The target, a bacterial LysR substrate-binding domain-containing protein, has this sequence: MVLPVPHLPTNYAEWRHCITVECGIALTQAYIAQRLRALDDASDYSTQRLIAIYGRRHHQAAIAWFQQAAAELFRQEAR

The starting binder, an antibody Fv numbered sequentially along each chain, is: VH: QVQLKQSGPGLVQPSQSLSITCTVSGFSLDYVDVHWVRQSPGKGLEWLGVIGVNGNTRYNTPFTSRLSINKDNSKSQVFFKMNSLQSNDTAIYYCARAPVMADSFFDYWGQGTLVTVSA VL: DILLTQSPVILSVSPGERVSFSCRASQSIKDNLHWYQQRTNGSPRLLIKYANILNDGIPSRFSGSGSGTDFTLSINSVESEDIADYYCQQNNKGRFTFGAGTKLELK

Here is the predicted structure of the unmutated complex.
């Protein structure tokens, strides 16, 4: 049986879990800032690949999720 | 712990096909892209292609006619096949993961599979 | 394709010295450049991502700088375990490409 696209995240919690737990990547300020710069750049090859493989809706969602992660990190540091 | 383990080395006759299985552990193929890169004395490190989370593939242009990448997420396996090998295809072949979908760096690599194509 | 030119081909240094590796791109790749270490008989190991972000688990003696076309990897005090080949890789334009490498050896 060939499975469809198995686990594109549909919300922030799923997305954050995928990155931090399943992929083991820390969402640091430097990493988040780099990803947001790249995702906002239409000429960036990895952004073009993300759109080509996963679609424009996922591209827009990824931007929003990285923005939310940045906001959470800022609140943690302000404490 | 994250690990990519590749099937063993191969001696390949000219015009034959190469098959390598990359078995992953410590992460799920549901969440990461897997790339293939080879390393040879003549051309150094050379990117070959990628299979995404959803099974979609992209191949480096010189290889599009003879390269096929597939996977079985339930077995944690990625399958690399390249046809019509010649002597200049002698290289170490690696599978490597890119941790975020469509990210552009390779944070874990397999041990490599030496492939020798006889003259 | 983007050409990545690494220089010098070989670096020979004494333990404890600071060393720098150069990678130059044929056109701007912004900060989309990554650095790898490969020890003899080993696989590549990610050191630096996006020009200056240290990968988890990499010793702090490693650092990266640069943007656009000129990039530098530095080791501020070389240790014997740092004997290896070092490669840069870009992802900004076209297909992924790698530099030809710089070999680090101890005197």
């Amino acid at each position: 049986m060939v499975l469809p696209v198995p686990h594109l995240p549909t919300n922030y919690a799923e997305w954050r879990h995928c990155i931090t737990v399943e992929c083991g990547i820390a969402l640091t300020q430097a990493y988040i800032a780099q990803r947001l710069r790249a995702l906002d750049d239409a000429s960036d090859y990895s952004t073009q690949r993300l759109i080509a493989i996963y679609g424009r809706r996922h591209h827009q969602a990824a931007i929003a999720w990285f923005q939310q992660a940045a906001a959470e990190l800022f609140r943690q540091e302000a404490r | 712990q994250v690990q990519l383990k590749q099937s063993g080395p191969g001696l390949v006759q000219p015009s034959q096909s190469l098959s390598i299985t990359c078995t992953v552990s410590g992460f799920s193929l549901d969440y990461v892209d897997v790339h293939w890169v080879r390393q040879s004395p003549g051309k150094g490190l050379e990117w070959l292609g990628v299979i995404g989370v959803n099974g979609n593939t992209r191949y480096n242009t010189p290889f599009t006619s003879r390269l096929s990448i597939n996977k079985d997420n339930s077995k944690s396996q990625v399958f690399f096949k390249m046809n019509s090998l010649q002597s200049n295809d002698t290289a170490i072949y690696y599978c490597a993961r890119a941790p975020v979908m469509a990210d552009s760096f390779f944070d874990y690599w397999g041990q490599g599979t030496l492939v020798t194509v006889s003259a | 394709d983007i050409l990545l030119t690494q220089s010098p081909v070989i670096l020979s240094v004494s333990p404890g010295e600071r060393v720098s590796f150069s990678c130059r791109a044929s056109q701007s790749i912004k900060d989309n450049l990554h650095w790898y270490q490969q020890r003899t008989n080993g696989s590549p190991r990610l050191l630096i991502k996006y020009a200056n972000i240290l990968n988890d688990g990499i010793p702090s003696r490693f650092s990266g700088s640069g943007s656009g076309t000129d990039f530098t990897l530095s080791i501020n005090s070389v240790e014997s375990e740092d004997i290896a080949d070092y490669y840069c890789q870009q992802n900004n334009k076209g297909r992924f490409t790698f530099g030809a490498g710089t070999k680090l050896e101890l005197k």

The site spans helical target residues, including C23, Y31, Q34, R35, R37, Y45, R49 and I53, and loop residues such as H7, I25 and D41. All structures and outcomes here are model predictions, untested by experiment. Each variant is built on and compared with the template, the best design so far.

Does heavy-chain F27R/D33F/A102L make this antibody a better predicted binder?

Result: No, a worse one. The variant cannot be placed reliably, so its contacts are unknown. In the template, heavy-chain D33 forms a salt bridge with target R49 and a hydrogen bond with Y54, neither of which phenylalanine's side chain can supply. Crowding by the larger residues at CDR-H1 position 27 and CDR-H3 position 102 is also possible.

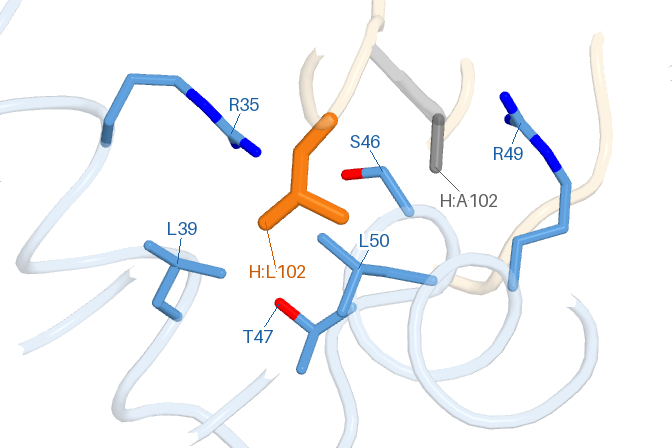
Heavy-chain A102L laid onto the template's pose near target S46, R49 and L50, with the old side chain gray, the new one orange and target residues blue. Throughout, dashed lines are the polar contacts of just the one model drawn; some don't hold up in repeat predictions, and the text doesn't count them.

Would heavy-chain D30T, in CDR-H1, be expected to raise or lower binding?

Result: Neither; binding likely stays about the same. Aspartate hydrogen-bonds to target H7, while threonine only brushes P6 and H7, so that bond seems dispensable. We keep the template.

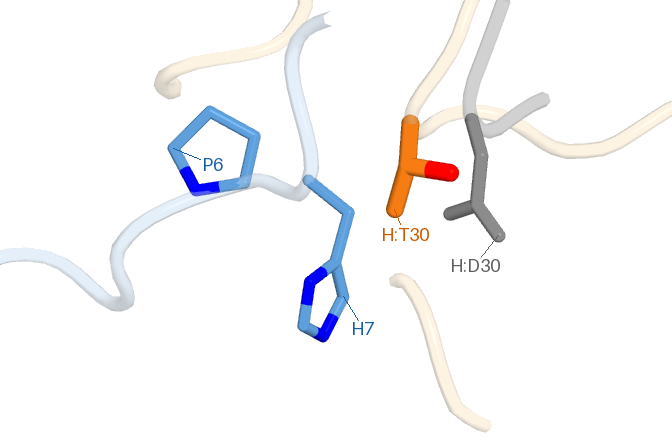
Heavy-chain D30T beside target P6 and H7.

True or false: light-chain K30R/Y50M/I53P weakens predicted binding.

Result: False; it hardly shifts, and the template stays. In CDR-L1, arginine preserves lysine's salt bridge to target D41 but approaches the like-charged R37. In CDR-L2, methionine rests against target Q34 as tyrosine did, while proline gives up the contact with A30. Light-chain D31 also loses its hydrogen bond to target Q34.

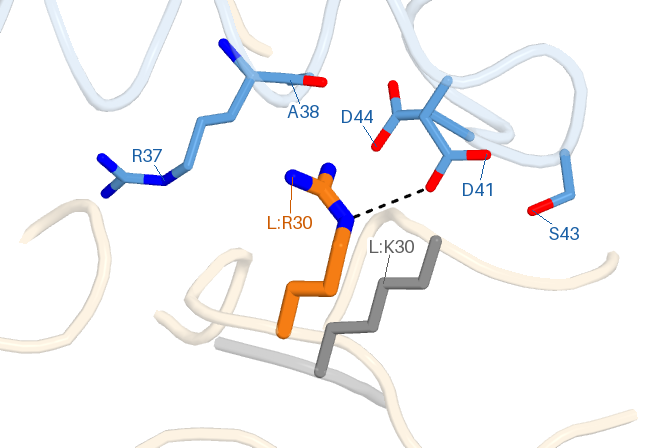
Light-chain K30R near target R37 and D41.

True or false: heavy-chain G52W with light-chain I53E/G94S strengthens predicted binding.

Result: True, by a large margin, and this becomes the template. Glycine in CDR-H2 only grazed target Y54, whereas tryptophan lies against target R49, A52 and I53 and hydrogen-bonds to Y45. The binder shifts, giving up hydrogen bonds to target Y54. The light-chain substitutions leave their contacts with target A30 and Y45 much as before. Burial of the big ring is the likeliest explanation, though it is not tested alone.

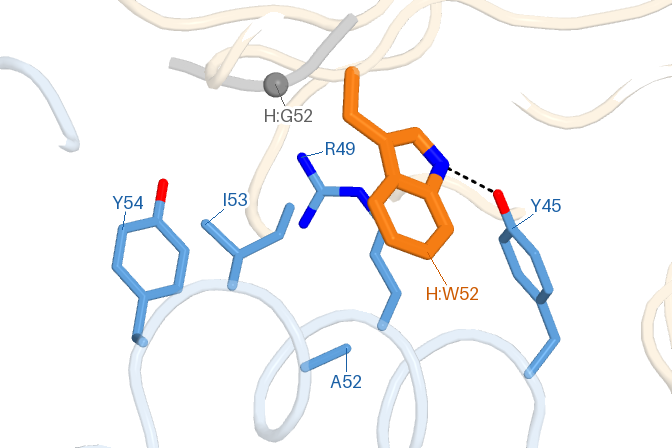
Heavy-chain G52W among target Y45, R49, A52 and I53.

Does heavy-chain D33H/V100I with light-chain D31G give a better predicted binder?

Result: No, a far worse one, with no dependable placement on the target. Heavy-chain D33 paired with target R49, and light-chain D31 with target R37; neither histidine nor glycine offers their negative charge. Isoleucine also adds bulk where heavy-chain V100 bonded through its backbone to target R49. We cannot separate these effects.

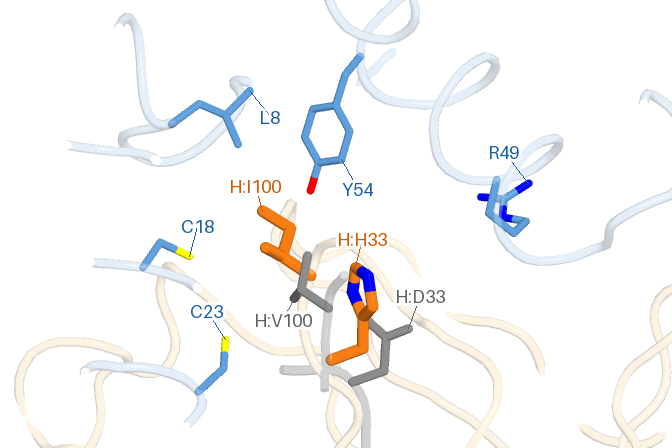
Heavy-chain V100I and D33H with target C18, C23, R49 and Y54.

Would heavy-chain V100D, in CDR-H3, be expected to raise or lower binding?

Result: Lower it, most likely. The backbone hydrogen bond to target R49 disappears, and aspartate only skims target I25 and Y31. CDR-H1 also loses its bonds to target H7. A carboxylate is probably costly in such greasy surroundings.

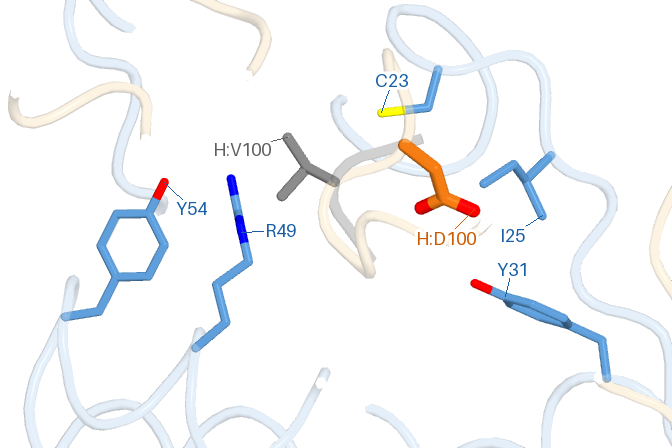
Heavy-chain V100D near target I25, Y31 and R49.

True or false: light-chain Y50M/S94D weakens predicted binding.

Result: True, it becomes weaker. Methionine keeps tyrosine's contact with target Q34 and adds a backbone hydrogen bond, while aspartate in CDR-L3 loses serine's faint touch on target Y45. Y50M was tolerated in an earlier combination, which casts some suspicion on S94D. Yet heavy-chain D103 gains a salt bridge to target R35, so the contacts do not readily explain the decline.

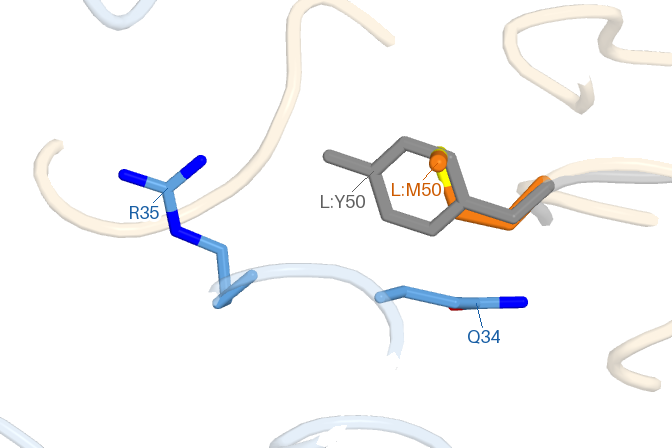
Light-chain Y50M beside target Q34 and R35.

True or false: heavy-chain D30T with light-chain E53I strengthens predicted binding.

Result: True, and both substitutions enter the template. Threonine leans on target P6 and gives up aspartate's bond to H7. The restored isoleucine meets target A30 as glutamate did, and is plausibly a better partner for a methyl group. Light-chain K30 gains a bond to target S43, while heavy-chain D33 loses its salt bridge to target R49 and heavy-chain W52 its bond to target Y45. D30T alone was neutral on the starting design, so E53I may matter more, but the background has changed.

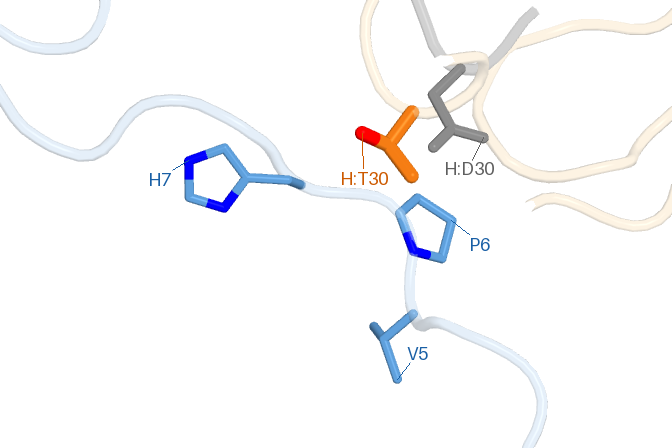
Heavy-chain D30T beside target V5, P6 and H7.

Does heavy-chain V100P/A102K with light-chain F96R improve predicted binding?

Result: No, it is far worse, and the binder's position becomes uncertain. In the template, heavy-chain V100 touches target C23, heavy-chain A102 sits near target R35 and R49, and light-chain F96 lies against target Y45. New positive charges may be repelled by those arginines, and proline may distort CDR-H3.

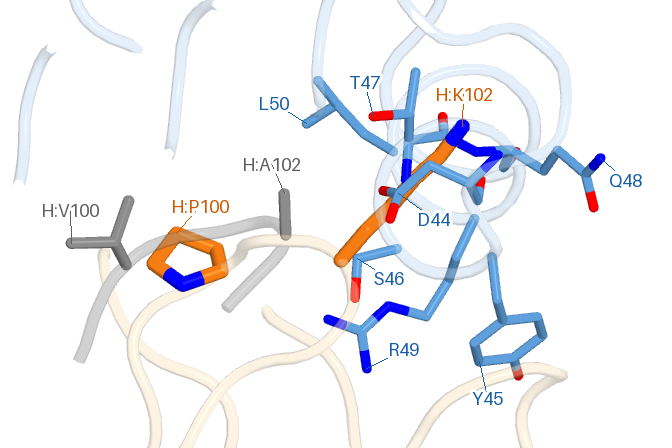
Heavy-chain V100P and A102K laid onto the template's pose near target Y45, S46, R49 and L50.

Would heavy-chain N54S with light-chain D31N/N92V be expected to raise or lower binding?

Result: Lower it, most likely. Asparagine at light-chain 31 keeps the hydrogen bond to target Q34 but, being neutral, loses the salt bridge to R37. Serine settles against target I53, which heavy-chain N54 only grazed, and valine remains as marginal to target Y45 as light-chain N92 was. The lost charge pair is a reasonable suspect, though the whole binder also moves.

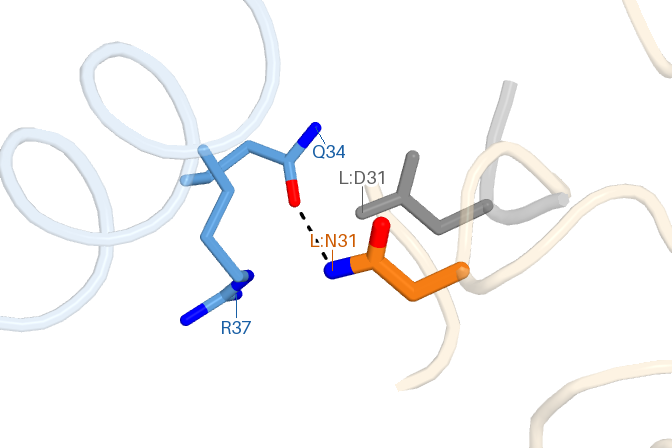
Light-chain D31N beside target Q34 and R37.

True or false: heavy-chain A102I/F105W/D107S, all in CDR-H3, weakens predicted binding.

Result: False; it is essentially unchanged, so the template stays. Isoleucine reaches target I19 and R35, bonding to R35 through its backbone, and tryptophan covers target I25, where the old side chains made only glancing contact. Serine loses aspartate's slight touch on target C23. Here a fuller interface brings no net benefit.

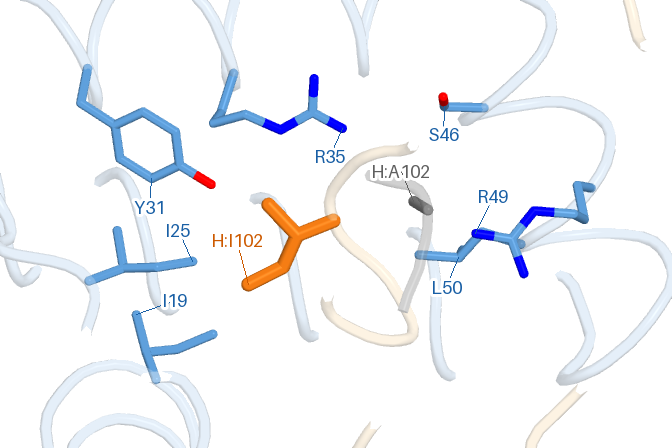
Heavy-chain A102I among target I19, R35, S46, R49 and L50.

True or false: heavy-chain R97V, at the base of CDR-H3, strengthens predicted binding.

Result: False; binding gets weaker. Arginine hydrogen-bonds to the backbone of target E22 and C23, near the end of a helix, where exposed carbonyls welcome a positive donor. Valine is too short and cannot donate through its side chain. The binder shifts, and heavy-chain Y31 leaves target C18 and E22, suggesting that the arginine anchors this side.

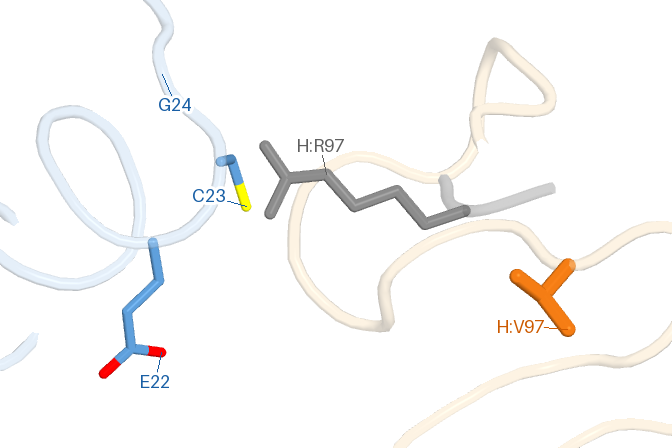
Heavy-chain R97V beside target E22, C23 and G24.

Does heavy-chain V53P/P99L/A102G make a better predicted binder?

Result: No, a worse one. In CDR-H2, proline lacks a backbone NH, and valine's backbone bond to target Y54 is lost. In CDR-H3, leucine fails to keep proline's fit against target C23 and I25, and glycine only skims target S46 and R49, much like alanine. Each substitution alters backbone freedom, so changed loop shapes may explain why the binder shifts.

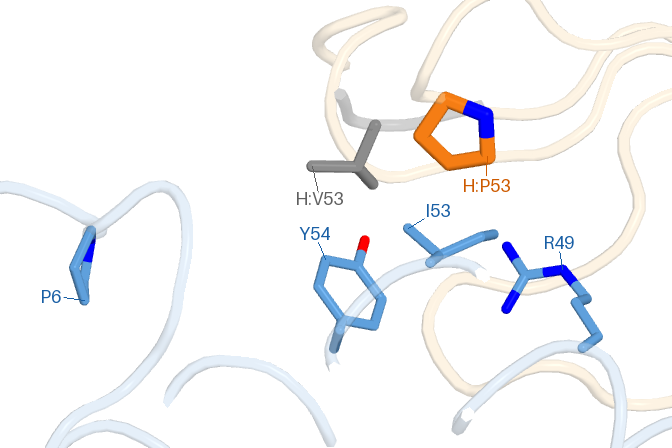
Heavy-chain V53P near target P6, R49, I53 and Y54.

Would heavy-chain D107S alone be expected to raise or lower binding?

Result: Raise it, most likely, and it joins the template. Aspartate only grazed target C23 and serine makes no lasting contact, so the benefit seems indirect, perhaps through removing a charge or relaxing CDR-H3. Backbone-mediated bonds appear between heavy-chain S28 and target E22, and between light-chain D56 and target A26. In hindsight, A102I/F105W may have masked this gain.

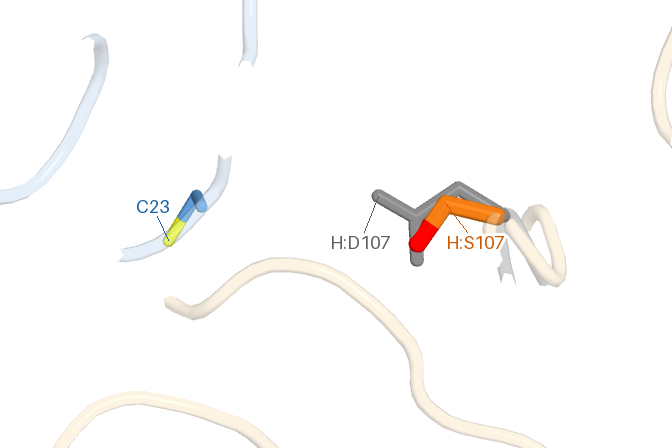
Heavy-chain D107S near target C23.

True or false: heavy-chain N54D with light-chain S94E/R95P weakens predicted binding.

Result: False, it becomes stronger, and all these substitutions are carried forward. Glutamate keeps serine's contact with target Y45 and adds a hydrogen bond, perhaps reaching where the shorter aspartate tried earlier could not. Heavy-chain D54 stays against target I53 but leaves P6. Light-chain 95 has no steady contact before or after, though proline may stiffen CDR-L3. CDR-H3 gains contacts with target S46, R49 and Y54 while loosening near E22 and C23. The credit belongs to the group.

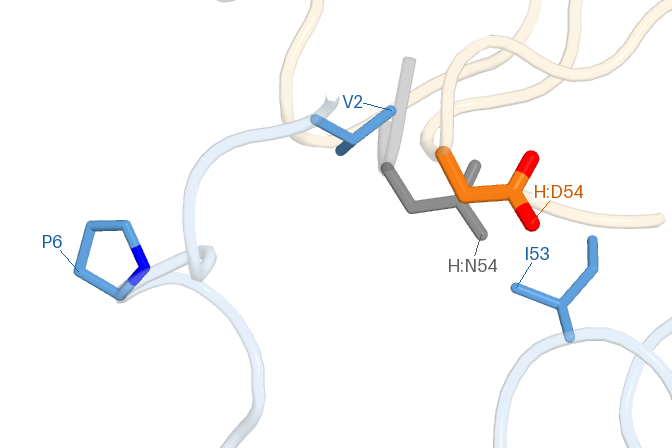
Heavy-chain N54D near target P6 and I53.

True or false: light-chain N32F, in CDR-L1, strengthens predicted binding.

Result: False; binding becomes far weaker. Asparagine only brushed target Q34 and D44, whereas phenylalanine presses against A38 and D44. Heavy-chain A102 and D103 both lose their hydrogen bonds to target S46. The ring probably crowds a polar spot and disturbs neighbouring CDR-H3.

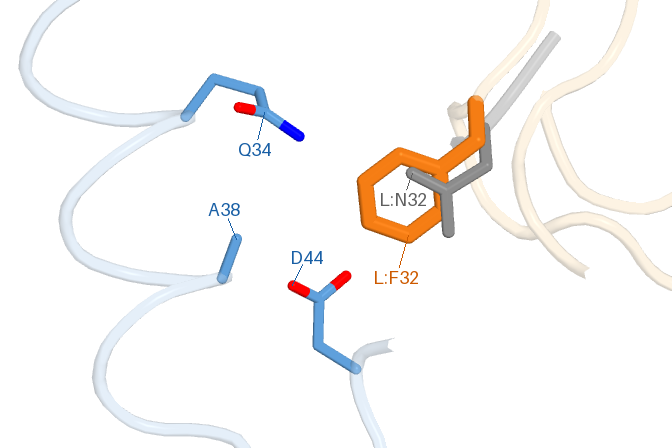
Light-chain N32F among target Q34, A38 and D44.

The best design overall carries heavy-chain D30T/G52W/N54D/D107S and light-chain G94E/R95P. It is predicted to bind far better than the start, with a confidently modelled interface.

Its sequence is: VH: QVQLKQSGPGLVQPSQSLSITCTVSGFSLTYVDVHWVRQSPGKGLEWLGVIWVDGNTRYNTPFTSRLSINKDNSKSQVFFKMNSLQSNDTAIYYCARAPVMADSFFSYWGQGTLVTVSA VL: DILLTQSPVILSVSPGERVSFSCRASQSIKDNLHWYQQRTNGSPRLLIKYANILNDGIPSRFSGSGSGTDFTLSINSVESEDIADYYCQQNNKEPFTFGAGTKLELK

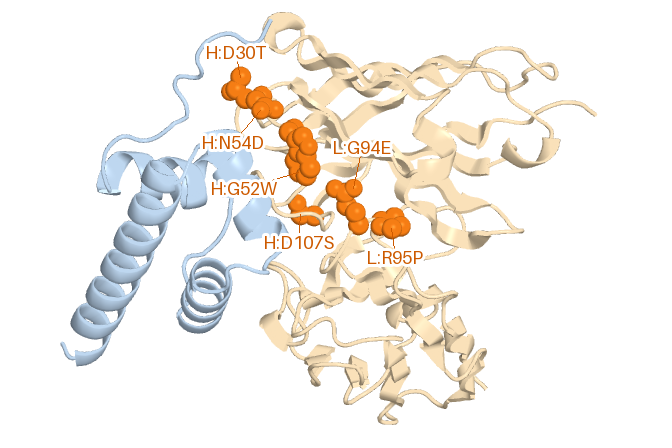
The final complex, with the target pale blue, the binder pale orange and side chains that differ from the start as orange spheres.

What, then, does this target want? On the heavy chain, the predictions favor a large aromatic at 52 against target R49 and I53, and arginine at 97 to bond with the target backbone at C23. They favor nonpolar residues at heavy-chain 100 to 102 against target I25, L50 and Y54, aspartate at heavy-chain 103 for target R35 and S46, and serine over aspartate at heavy-chain 107.

On the light chain, the favored design places a positive residue at 30 opposite target D41, aspartate at 31 opposite target R37, tyrosine at 50 against target Q34 and R35, and isoleucine at 53 over target A30. Light-chain E94 and F96 together hold target Y45.

The predictions most directly disfavor a bulky ring at light-chain 32, an acid at heavy-chain 100 and loss of heavy-chain R97. Combined substitutions also caution against removing the acid at light-chain 31, adding positive charge near the target's arginines, or reshaping the heavy-chain loops. Extra contacts alone are a poor guide, since a side chain can gain them while displacing a neighbour's.